Mutations in an antibody Fv directed at odorant-binding protein 19a

The target was general odorant-binding protein 19a of Drosophila melanogaster.

Target sequence: GVTEEQMWSAGKLMRDVCLPKYPKVSVEVADNIRNGDIPNSKDTNCYINCILEMMQAIKKGKFQLESTLKQMDIMLPDSYKDEYRKGINLCKDSTVGLKNAPNCDPAHALLSCLKNNIKVFVFP

Starting Fv, with heavy (H:) and light (L:) chains each numbered sequentially: VH: EVQLVQSGAEVKKPGSSVKVSCKASGGDFSDDGISWVRQAPGQGLEWMGGIFLTVDTINYAQKFQGRVTITADESTSTAYMELSSLRSEDTAVYYCARFDTVLFVIDSWGQGTLVTVSS VL: NFMLTQPHSVSESPGKTVTISCTRSSGSLTENQAYWYQQRPGSAPTTVIYRGDNRPSGVPDRFSGSIDSSSNSASLTISGLKTEDEADYYCQSYHDSFTNMVFGGGTKLTVL

All structures and binding outcomes described here were predicted by computer rather than measured.

1. The triple mutant H:V55I/H:T101P/L:Q33G outperformed the starting design in silico and became the baseline. In CDR-H2, H:Ile55 kept valine's backbone hydrogen bond to target Lys21 and its packing against Cys50 and Met54, and also reached Glu53 (unprefixed residues are the target's). In CDR-H3, H:Pro101 gave up threonine's hydrogen bond to the Met54 backbone, while CDR-L1 position 33 only grazed Ser9 before and after. Nearby, L:Thr30 gained packing against Glu5, and new backbone hydrogen bonds joined L:Glu31 to Ser9 and H:Asp31 to Gln56. This comparison alone could not apportion the credit.

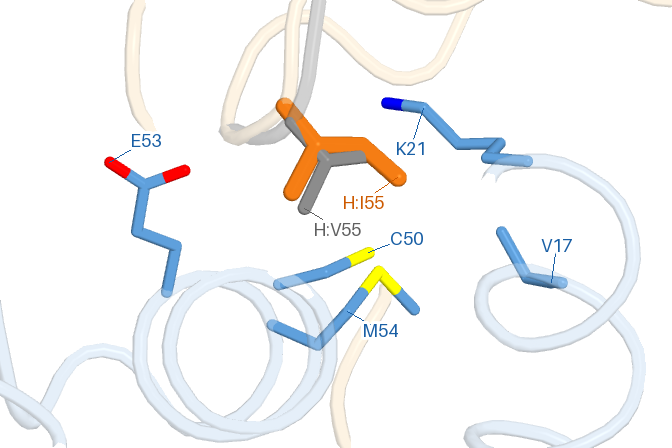
H:V55I beside target Lys21, Cys50, Glu53 and Met54, with the old side chain gray, the new one orange and target residues blue. Throughout, dashed lines are the polar contacts of just the one model drawn; a bond that most other predictions lack is treated as absent in the text.

2. L:S97G, in CDR-L3, came out far behind in the prediction. The serine had only brushed Asp16, yet the mutant could not be placed reliably on the target. The contacts did not explain this, though glycine may have made the loop too flexible.

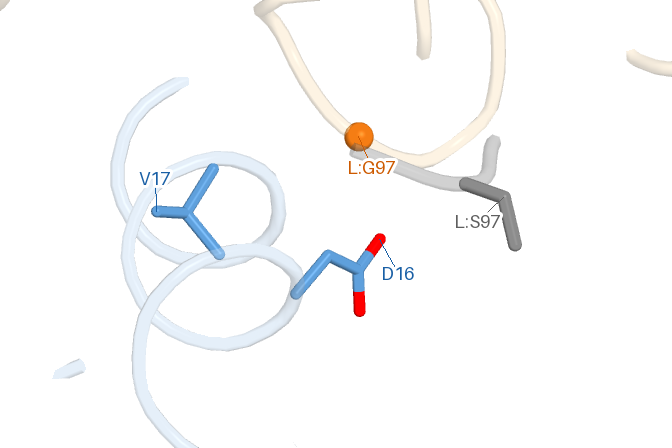
L:S97G near target Asp16 and Val17, with the old binder laid onto the new pose.

3. L:T99V, also in CDR-L3, finished about level with the baseline and was not kept. Threonine had hydrogen-bonded to the Leu13 backbone and rested against Leu13 and Val17. Valine, lacking the hydroxyl, lost the bond but extended the packing to Asp16. Elsewhere, L:Arg51 gained contacts with Ser9 and Ala10 while other light-chain contacts with Gln6 and Pro20 lapsed, so gains and losses may have cancelled.

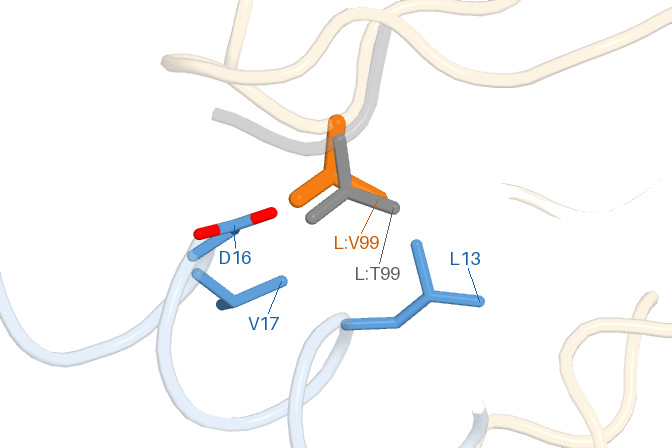
L:T99V with target Leu13, Asp16 and Val17.

4. With H:F104S, the design underperformed greatly in silico. The CDR-H3 phenylalanine had lain against Leu13, Met14, Val17 and Met54, a hydrophobic patch on the target's helices. A small, polar serine probably could not cover this surface, and no dependable complex emerged.

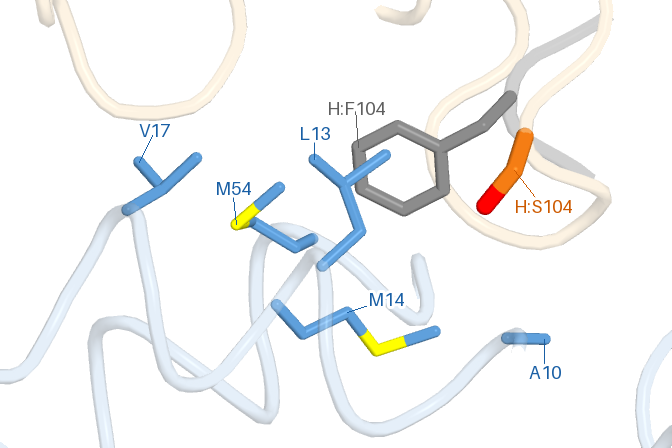
H:F104S with target Leu13, Met14, Val17 and Met54.

5. The CDR-L2 mutation L:R51T came out ahead in the prediction and was carried forward. Threonine retained arginine's backbone hydrogen bond to Gln6 and also packed against that residue. L:Asn54 gained a hydrogen bond to Gln6, and H:Leu103 reached Val2. The shorter side chain plausibly let the target's N-terminal region settle closer.

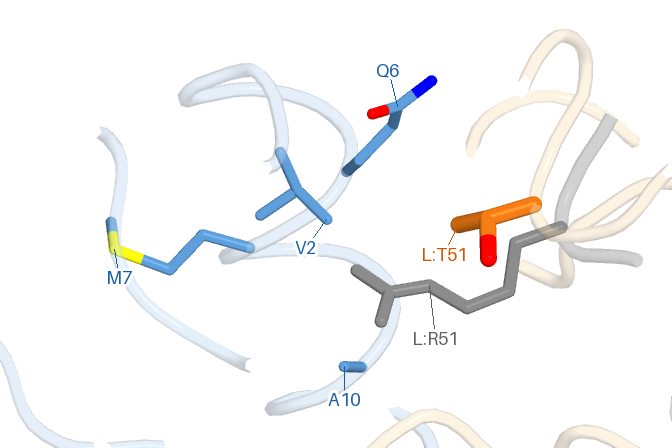
L:R51T with target Val2, Gln6, Met7 and Ala10.

6. Made again on the new baseline, L:T99V underperformed in silico. Valine once more traded the hydrogen bond to Leu13 for contact with Asp16, and L:Thr30 gained a backbone hydrogen bond to Ser9. The lost bond may have mattered more now that L:Arg51 was no longer there to compensate.

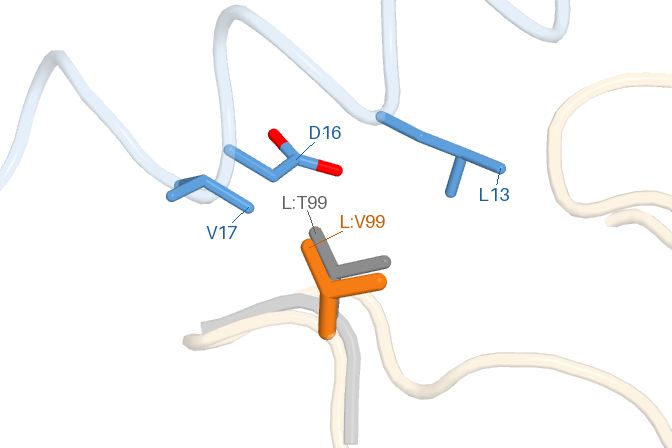
L:T99V beside target Leu13, Asp16 and Val17.

7. L:T99R fell far behind the baseline in the prediction. Arginine formed a salt bridge with Asp16, but it lost the Leu13 hydrogen bond and brought positive charge close to Lys12. The heavy chain also lost the salt bridge from H:Asp31 to Lys59 and contacts with Val2 and Met14. The long side chain apparently disturbed more than one new ion pair could repay.

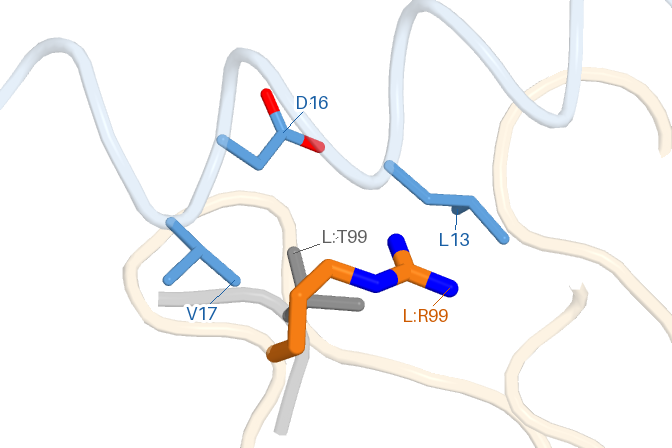
L:T99R with target Leu13, Asp16 and Val17.

8. In CDR-H2, H:T54P outperformed the baseline in silico and was adopted. Threonine had lightly touched Glu53 and Met54, and proline only skimmed Glu53. The added packing lay elsewhere, between L:Asn32 and Leu13. Direct contacts explained little, but proline's restricted backbone may have steadied a useful loop shape.

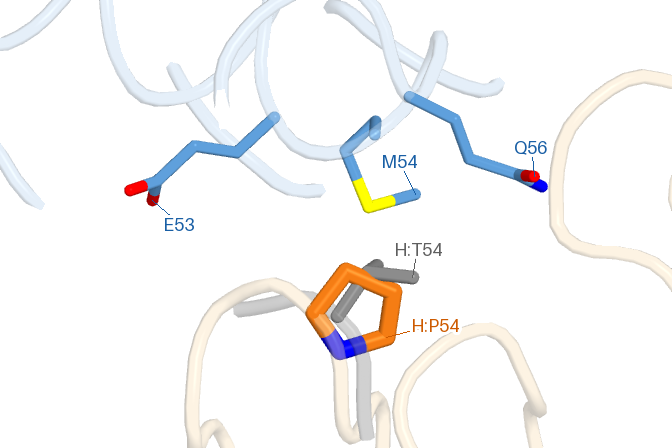
H:T54P with target Glu53, Met54 and Gln56.

9. The reversion H:I55V came out behind in the prediction, so isoleucine stayed. Both residues packed against Cys50, Glu53 and Met54, and valine restored a backbone hydrogen bond to Lys21 that the baseline had since lost. Despite other new contacts with Val17 and Lys12, the salt bridge from L:Asp96 to Lys12 disappeared, as did packing of H:Val102 against Met55 and L:Asn32 against Leu13. Isoleucine's extra bulk may have seated the whole Fv better.

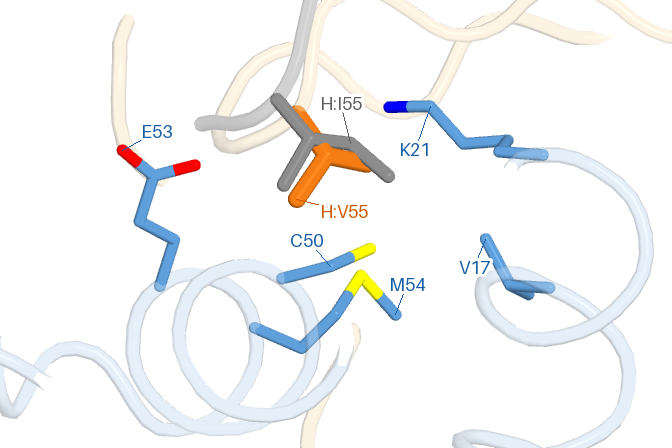
H:I55V with target Lys21, Cys50, Glu53 and Met54.

10. H:L103N underperformed by a wide margin in silico. This CDR-H3 leucine had contacted Val2 and Ile74, whereas the mutant had no convincing bound arrangement. Asparagine is similar in size, so its polar amide was the likely mismatch with these nonpolar partners.

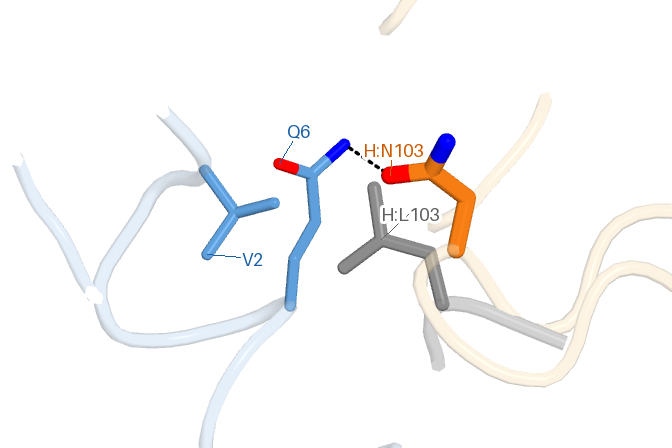
H:L103N near target Val2 and Gln6, with the old binder superimposed on the new pose.

11. The prediction put H:P54K far behind the baseline. Proline had scarcely met Glu53, and with lysine the Fv's placement became uncertain, even though the new charge was opposite to that glutamate's. As with mutant 8, loop shape seemed a likelier cause than direct contact.

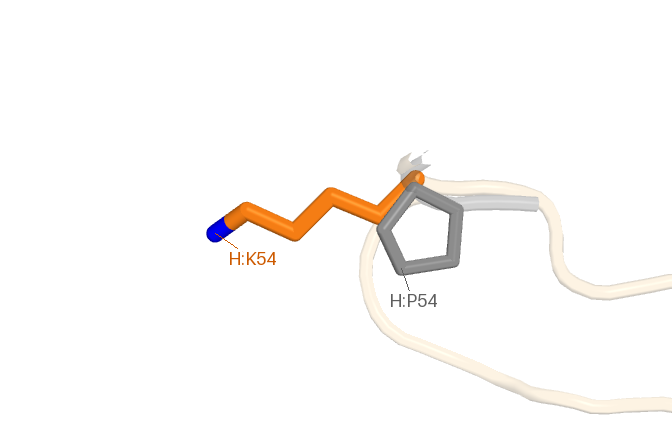
H:P54K, with the old binder laid onto the new pose and no target residue close enough to draw.

12. L:F98S roughly tied with the baseline in silico and was not retained. The CDR-L3 phenylalanine had leaned on Pro20 and shared a backbone-to-backbone hydrogen bond with Asp16, whereas serine made no persistent contact. Neighbouring residues gained contacts with Lys12 and Asp16 and lost some with Leu13. The ring appeared dispensable despite lying at the interface.

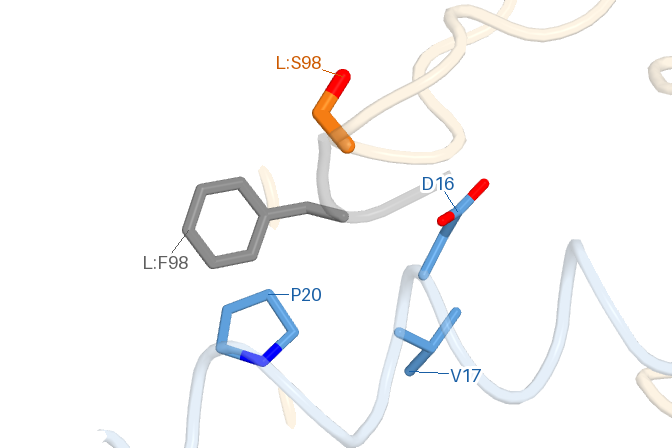
L:F98S with target Asp16, Val17 and Pro20.

13. L:D96E left the design far behind in the prediction. The CDR-L3 aspartate had formed a salt bridge with Lys12 while lying near the like-charged Asp16. Glutamate preserved the charge but yielded no trustworthy pose, perhaps because its extra methylene misplaced the carboxylate between those two residues.

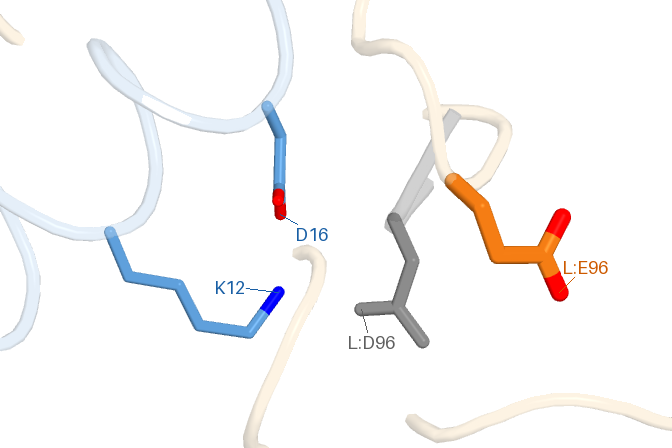
L:D96E with target Lys12 and Asp16.

14. The reversion H:P101T outperformed the baseline in silico and was kept. Proline by now packed against Met54. Threonine did so too and restored the hydrogen bond to its backbone, which probably outweighed the lost contact between H:Phe104 and Val17. Mutant 1 may therefore have advanced in spite of its proline.

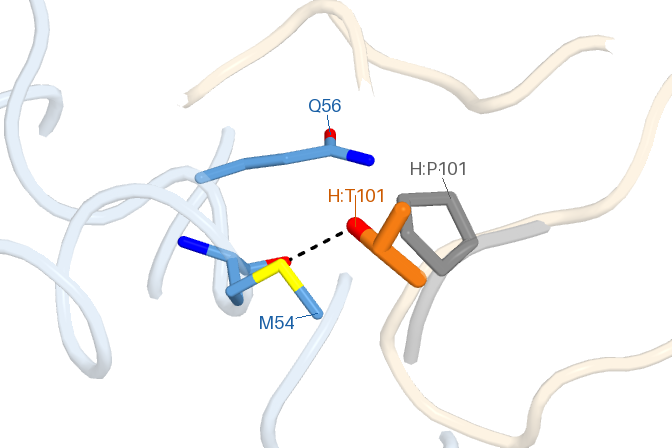
H:P101T with target Met54 and Gln56.

Mutant 14 was the best design overall. It differed from the start by H:T54P/H:V55I/L:Q33G/L:R51T and came out far ahead of it in the prediction, with a confidently modelled interface.

Final sequences: VH: EVQLVQSGAEVKKPGSSVKVSCKASGGDFSDDGISWVRQAPGQGLEWMGGIFLPIDTINYAQKFQGRVTITADESTSTAYMELSSLRSEDTAVYYCARFDTVLFVIDSWGQGTLVTVSS VL: NFMLTQPHSVSESPGKTVTISCTRSSGSLTENGAYWYQQRPGSAPTTVIYTGDNRPSGVPDRFSGSIDSSSNSASLTISGLKTEDEADYYCQSYHDSFTNMVFGGGTKLTVL

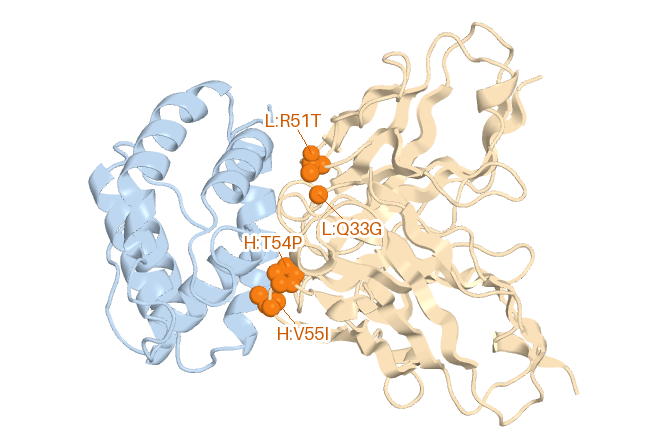
The final complex, with the target pale blue, the binder pale orange and side chains that differ from the start as orange spheres.

The predictions favored a hydrophobic centre, with an aromatic H:Phe104 against Leu13, Met14 and Met54, an aliphatic H:Leu103 against Val2, Ile74 and Met75, and H:Ile55 against Cys50 and Met54. Around it they favored threonines: H:Thr101 and L:Thr99 for hydrogen bonds to the target backbone, and the compact L:Thr51 beside Gln6. Lys12 was best paired with the short acid L:Asp96. H:Phe52 and H:Val102 added packing, and H:Asp28 and H:Asp31 paired with Lys59, although none of these was varied. H:Pro54 and L:Ser97 were preferred despite minimal contact, possibly for loop shape. The predictions disfavored polar replacements in the hydrophobic centre, long basic side chains at H:54 or L:99, a longer acid at L:96 and glycine at L:97.